# A nanobody against a Streptomyces DUF4177 domain-containing protein

Target: MLKKLLKRLAIPPIEVAAGDAWKRGDTVFIRKFHPRPTKHDADLAKAIQDVTAIGWTLVSSQFEGDGLQRHANLVFTRP

Starting nanobody: QVQLQESGGGLVQAGGSLRLSCAASGSTLSGFNVGWYRQAPGKLRELVAAILDGGSIRYADSVKGRFTISRDNAKNTVYLQMNSLKAEDTAVYYCNALIILHSQIRIYWGQGTQVTVSS

Predicted complex (target, then binder):
């Protein structure tokens, strides 16, 4: 994980952002998620498992892009 | 549909061991990303260990070297071997299974099993 680099760029990892949103009481958490092209399914599975572990429910996953540019628009809500 | 049943929890002395089992019914776990998560009172549920479809394994830093995740496809079961248990390992442990089918994502959670580590 490149947490140190992401902190320098002010972009927290998805599970950190999801945790912060949960603690704030947010009712919706939305993230455009860009998995590594060569590890697309593994990165996506990790992200969704870790976010839903907090308590979030995945309600939408829309994939955009082709091949190596593929990413996911993820929408989560509170149960 | 798929149901996950955790077992193997209980009360154990610090330094002891437990083996948790996550048995699936309704579908094979083949192709699933399977993980163990835990939740202590007043805390968010957090990753403990995961075994991904491709065979990659993740561990939380706090459990590396003490816990081992493994998969037995013949028994449709994923295990968490927990050694050198500490009081801070006390939590409800949940099994999670996630599969990606093209653009469909299906995710399942078990009911949890309590692990209590006494001093």
């Amino acid at each position: 994980m490149l947490k140190k680099l992401l902190k320098r760029l002010a972009i927290p990892p998805i599970e950190v952002a999801a945790g912060d949103a949960w603690k704030r009481g947010d009712t919706v958490f939305i993230r455009k998620f860009h998995p590594r092209p060569t590890k697309h399914d593994a990165d996506l599975a990790k992200a969704i498992q870790d976010v839903t572990a907090i308590g979030w429910t995945l309600v939408s996953s829309q994939f955009e892009g082709d091949g190596l540019q593929r990413h996911a628009n993820l929408v989560f809500t509170r149960p | 549909q798929v149901q996950l049943q955790e077992s193997g929890g209980g009360l154990v002395q610090a330094g002891g061991s437990l083996r948790l089992s996550c048995a699936a019914s309704g579908s094979t776990l083949s192709g699933f990303n399977v993980g163990w998560y835990r939740q202590a009172p007043g805390k968010l549920r957090e990753l403990v260990a995961a075994i991904l479809d491709g065979g990659s394994i993740r561990y939380a830093d706090s459990v590396k070297g003490r816990f081992t995740i493994s998969r037995d496809n013949a028994k449709n079961t994923v295990y968490l071997q927990m050694n050198s248990l500490k009081a801070e390992d006390t939590a409800v442990y949940y099994c999670n299974a996630l599969i990606i089918l093209h653009s469909q994502i299906r995710i399942y959670w078990g009911q949890g099993t309590q692990v209590t580590v006494s001093s």

The site centres on the target helix spanning D41 to I54. Target L44 and I48 join strand residues L58 and F63 in a hydrophobic patch beneath the nanobody's CDR3, while target K46, Q49 and D50 form a polar face. Numbering is sequential along each chain. All structures and outcomes are computed, with no experimental confirmation.

## The polar face of the helix

Step 1, G35->Q with R58->G, weakens predicted binding. Binder R58, in CDR2, lies against target K46 and forms a salt bridge with D50, which glycine cannot do. Glutamine also adds bulk in CDR1 near target Q49. The variant has no reliable pose, and either replacement could be responsible.

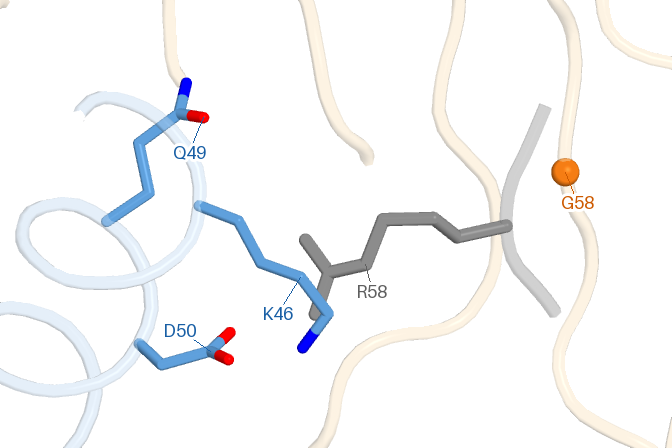
R58->G near target K46, Q49 and D50, with the old side chain gray, the new one orange and target residues blue. Here and below, any dashes link polar atoms that lie close in one sampled model; some don't hold up in repeat predictions, and the text doesn't count them.

Step 2 pairs N33->R in CDR1 with S103->T in CDR3: probably a worse binder, by the prediction. Binder N33 rests on target A45 and makes a backbone hydrogen bond to Q49, whereas arginine only grazes target D41. Binder T103 stays peripheral, so the lost fit at position 33 seems the likelier cause.

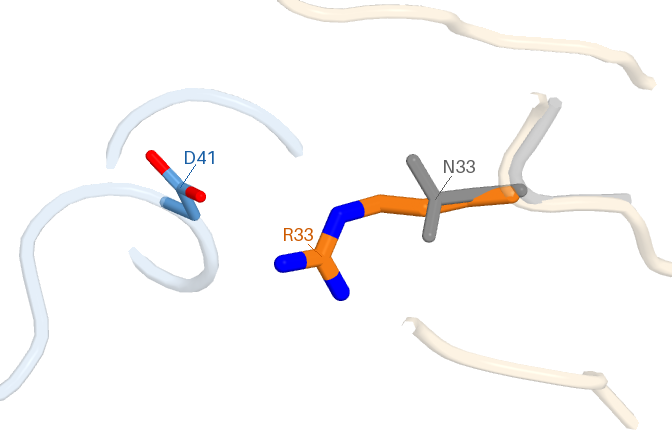
N33->R near target D41, with the old binder laid onto the new pose.

## CDR3 and the hydrophobic patch

In step 3, the modelled affinity conferred by I105->L and I107->V exceeds that of the starting design. Leucine keeps the contacts with target L44, I48, L58 and F63, adding packing and a backbone hydrogen bond at S61. The smaller valine leaves target T52, which binder framework residues Y37 and R45 now engage. Either adjustment may help, and both replacements enter the running best.

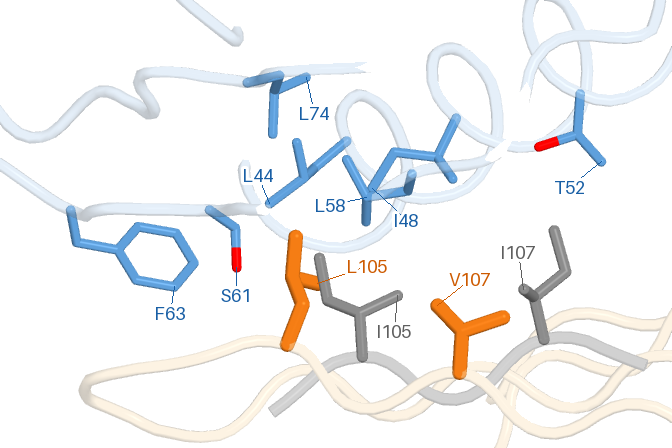
I105->L and I107->V among target L44, I48, T52, L58, S61 and F63.

For step 4, S103->P with L105->Q, the model expects binding to fall sharply. No dependable pose emerges. Glutamine would put a polar amide where leucine covers the hydrophobic patch, and proline may distort CDR3.

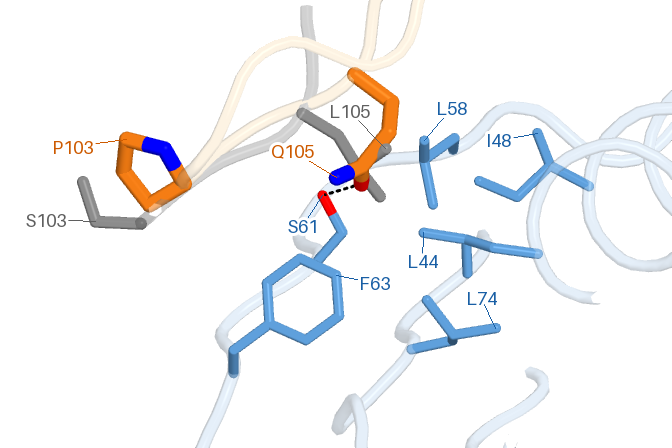
L105->Q and S103->P with target L44, I48, L58 and F63.

Step 5, I100->F with L105->F, greatly weakens predicted binding. Binder position 100 leaves target D41, L44 and A45 for F63, and the pose shifts, although binder F105 still covers the patch. Two aromatic rings may be more bulk than this surface accommodates.

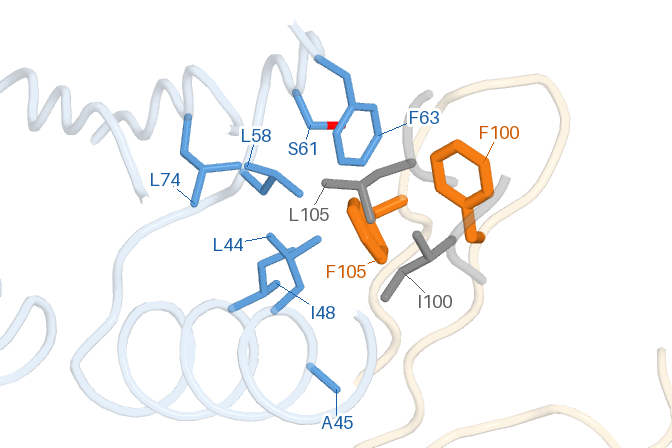
L105->F and I100->F with target L44, A45, I48 and F63.

Step 6 places lysines in CDR2 and CDR3, R58->K and S103->K: probably a much worse binder, and one the model cannot place reliably. Lysine keeps the charge at position 58 but lacks arginine's flat, branched head for pairing with target D50. Binder K103 may also bring positive charge near target R70.

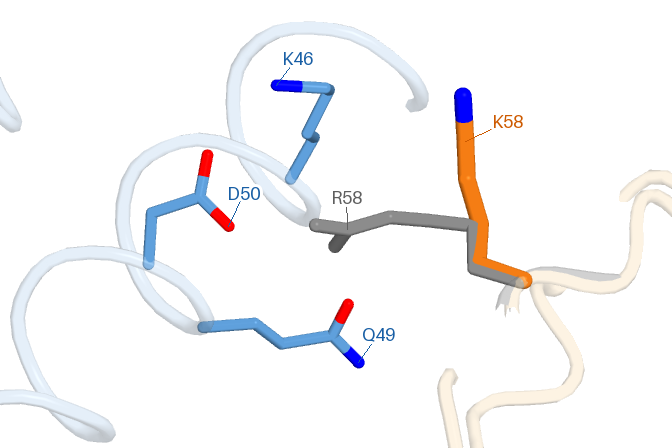
R58->K laid onto the earlier design's pose, beside target K46, Q49 and D50.

In step 7, the computed affinity with G35->S, I100->M and L101->K trails that of the running best by a wide margin. Flexible methionine replaces a compact contact with target D41, L44 and A45, and lysine adds charge near target F63 and R70. Without a trustworthy pose, the cause stays open.

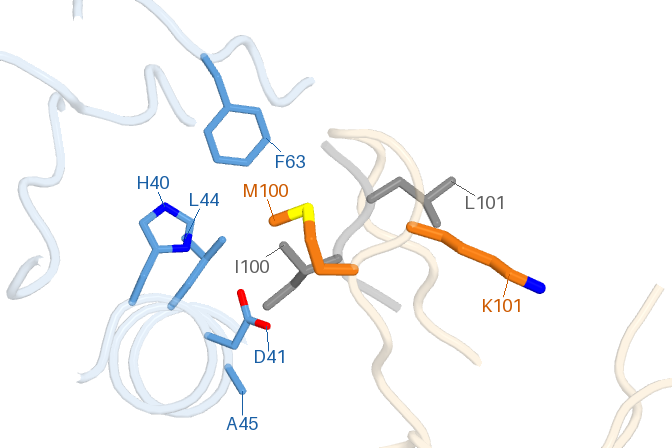
I100->M and L101->K near target D41, L44, A45 and F63.

For step 8, I100->L with L101->Y, binding is expected to drop steeply. Again the pose is uncertain. Leucine is as hydrophobic as isoleucine but branches farther out, so shape may matter against the target helix. Alternatively, tyrosine may fit poorly beside target F63.

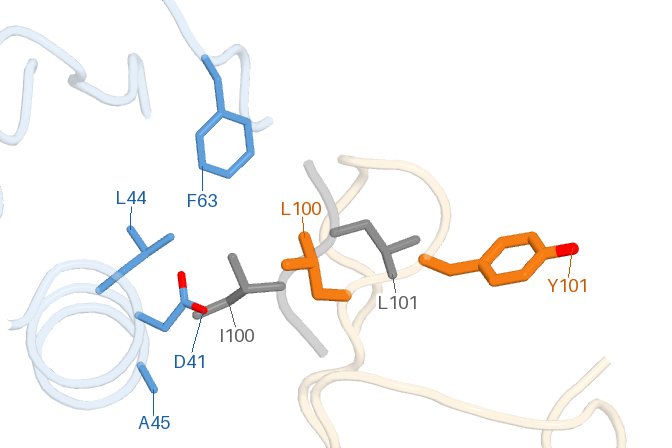
I100->L and L101->Y near target D41, L44, A45 and F63.

## The CDR3 tip and the target strands

Step 9, combining G54->D, H102->R and V107->I, strengthens predicted binding. The restored isoleucine sits against target L58, which valine only brushes. Binder R102 retains histidine's backbone hydrogen bond to target R70, and binder D54 in CDR2 just reaches target A42. Fuller packing may contribute, though binder L105 loses its hydrogen bond to target S61. All three replacements carry forward.

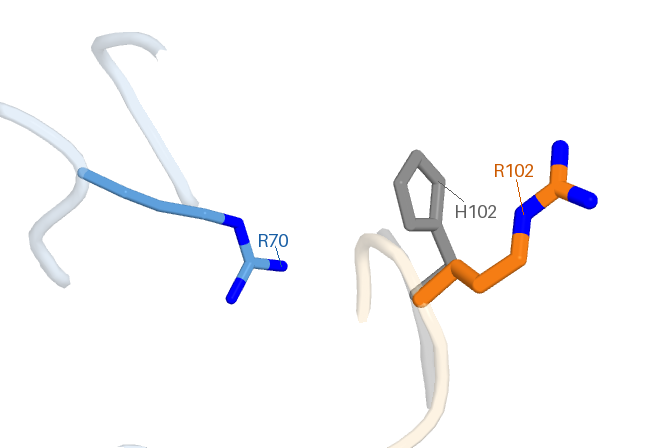
H102->R beside target R70.

Step 10 spans CDR1 and CDR3 with G31->S and L105->I: probably a far worse binder, as modelled. Binder position 31 has no stable target contact before or after. Isoleucine adds target L44 and L58 to leucine's I48, S61 and F63, so the contacts do not explain the loss.

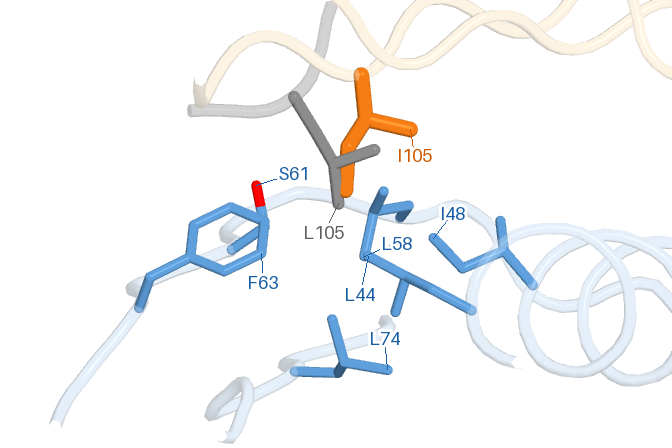
L105->I among target L44, I48, L58, S61 and F63.

In step 11, the predicted affinity with R102->S and L105->I exceeds that of the running best, and both are kept. Serine gives up the backbone hydrogen bond to target R70 and skims F63, while isoleucine again spreads across the patch. The same packing appears in step 10, so the outcome seems to depend on the accompanying replacement. Removing a positive charge near target R70 may help.

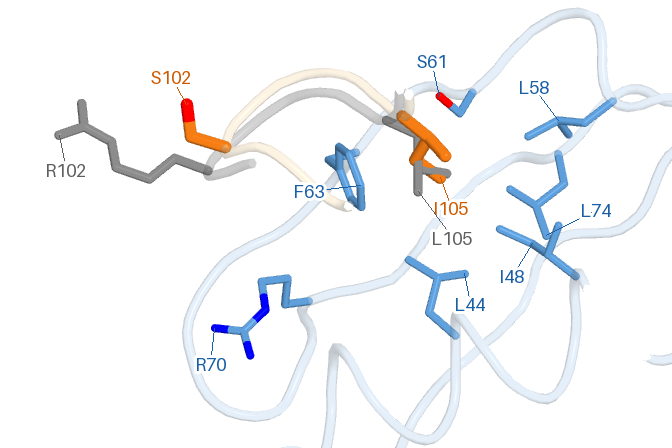
L105->I and R102->S with target L44, I48, L58, F63 and R70.

For step 12, I100->V with S103->R, the model expects binding to hold roughly level. Valine keeps target D41 and L44 but loses A45. Arginine lies on target F63 and hydrogen-bonds to the G65 backbone. The changes may offset each other or both be minor, and neither is kept.

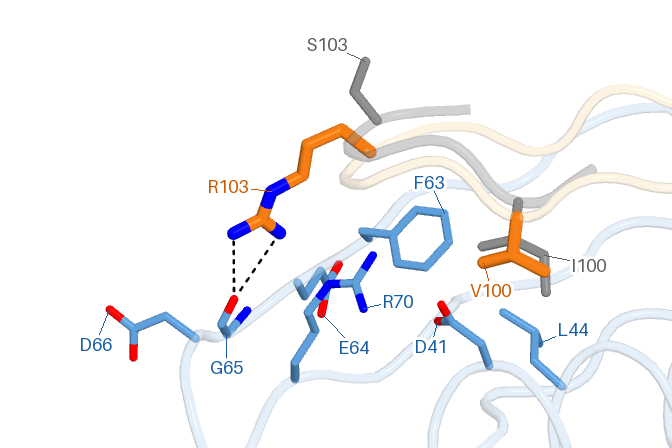
I100->V and S103->R with target D41, L44, F63 and G65.

## Loop contacts along the helix

Step 13, I100->S with L101->N, severely weakens modelled binding. Small polar groups replace the hydrocarbon that covers target L44 and A45 and brushes F63. Lost hydrophobic contact is a plausible cause, with no reliable pose to confirm it.

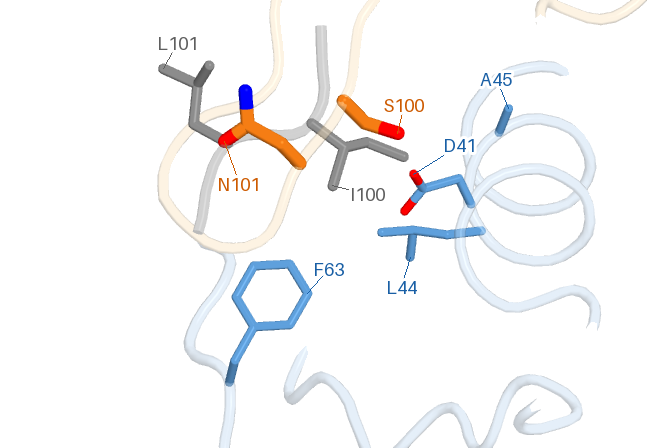
I100->S and L101->N near target D41, L44, A45 and F63.

Step 14 alters CDR1 and CDR2 with N33->R and R58->Y: a much worse binder is predicted, with no settled pose. Tyrosine cannot reproduce the salt bridge to target D50 and may also forfeit arginine's hydrogen bond to Q49. Binder R33 may be too long for the space over target A45.

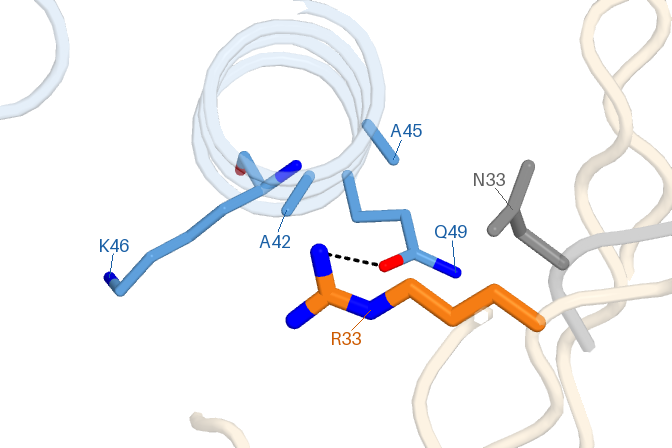
N33->R near target A42, A45, K46 and Q49.

In step 15, the computed affinity with N33->K, V34->T and D54->I trails that of the running best. Lysine touches target D41 as well as A45, threonine remains marginal at target Q49, and isoleucine makes no lasting contact. Binder Y37 and R45 lose their hold on target T52, which may outweigh the gains.

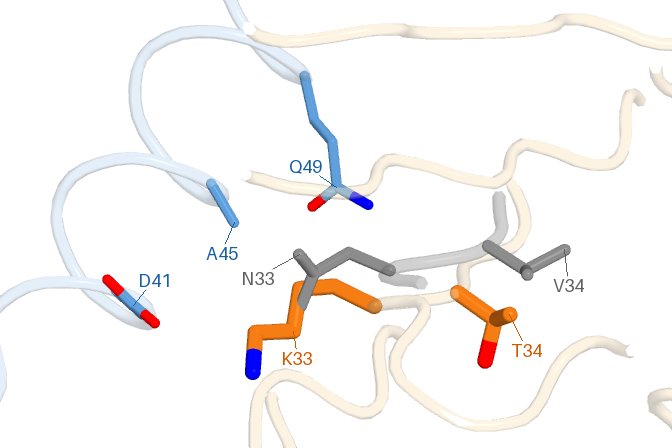
N33->K and V34->T near target D41, A45 and Q49.

## The rim of the site

For step 16, V34->I with D54->S, binding is expected to stay about the same. Before and after, these positions only graze target Q49 and A42, respectively, which may explain the tolerance. The running best stands.

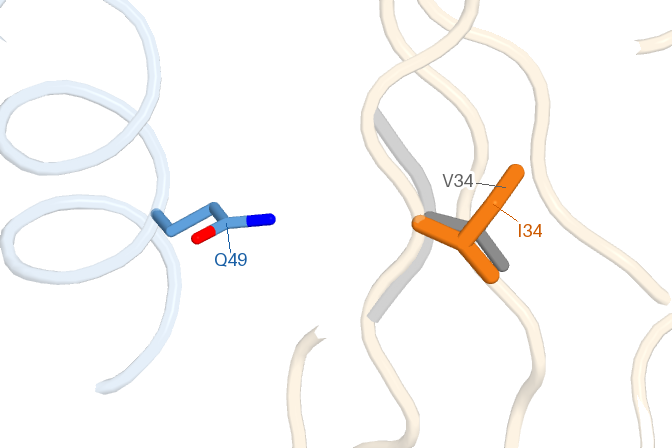
V34->I beside target Q49.

Step 17, S103->A with I107->T, leaves predicted binding essentially unchanged. Alanine stays at the edge near target S61 and F63. Threonine loosens the contact with target L58, while binder I105 gains a backbone hydrogen bond to target S61, perhaps compensating. Neither replacement is kept.

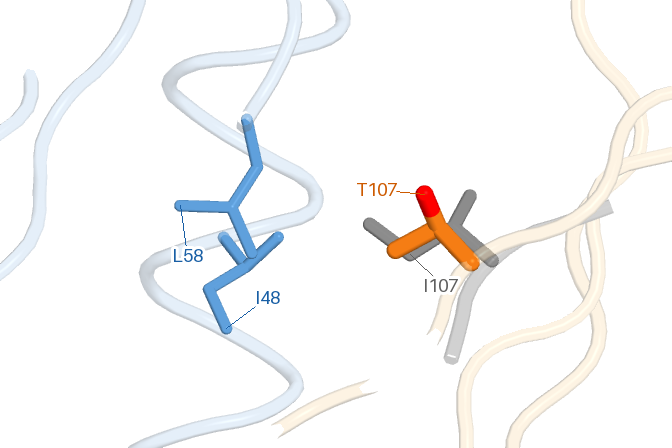
I107->T near target I48 and L58.

## The whole interface

The overall best design comes from step 11: QVQLQESGGGLVQAGGSLRLSCAASGSTLSGFNVGWYRQAPGKLRELVAAILDDGSIRYADSVKGRFTISRDNAKNTVYLQMNSLKAEDTAVYYCNALIILSSQIRIYWGQGTQVTVSS

Its modelled interface is confident, and its predicted binding is far better than the start's. Positions 105 and 107 have returned to isoleucine, leaving only G54->D and H102->S. Both make only glancing contact, so their direct interactions do not explain the gain.

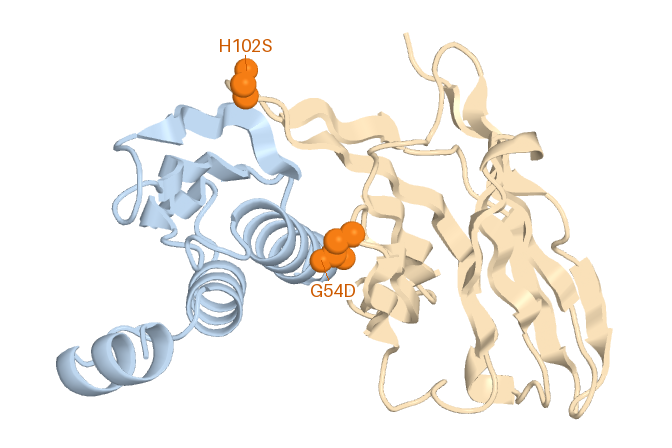
The final complex, with the target pale blue, the binder pale orange and side chains that differ from the start as orange spheres.

The predictions favor branched aliphatic side chains in CDR3: binder L98 and I100 on the target helix, and I105 across target L44, I48, L58 and F63. Leucine can serve at 105, depending on the surrounding sequence. Valine at 100 and threonine at 107 are tolerated in the pairs tried.

On the polar face, they favor binder R58 pairing with target D50 and a compact N33 over target A45. Binder framework residues Y37, R45 and W109 gather around target T52. At the rim, aspartate or serine suits binder position 54, and serine suits 102 alongside I105.

The predictions argue against replacing binder R58, long positive residues at 33, paired aromatics at 100 and 105, polar residues at either, and changing 100 and 101 together. Every step combines replacements, so each single-position preference remains an inference.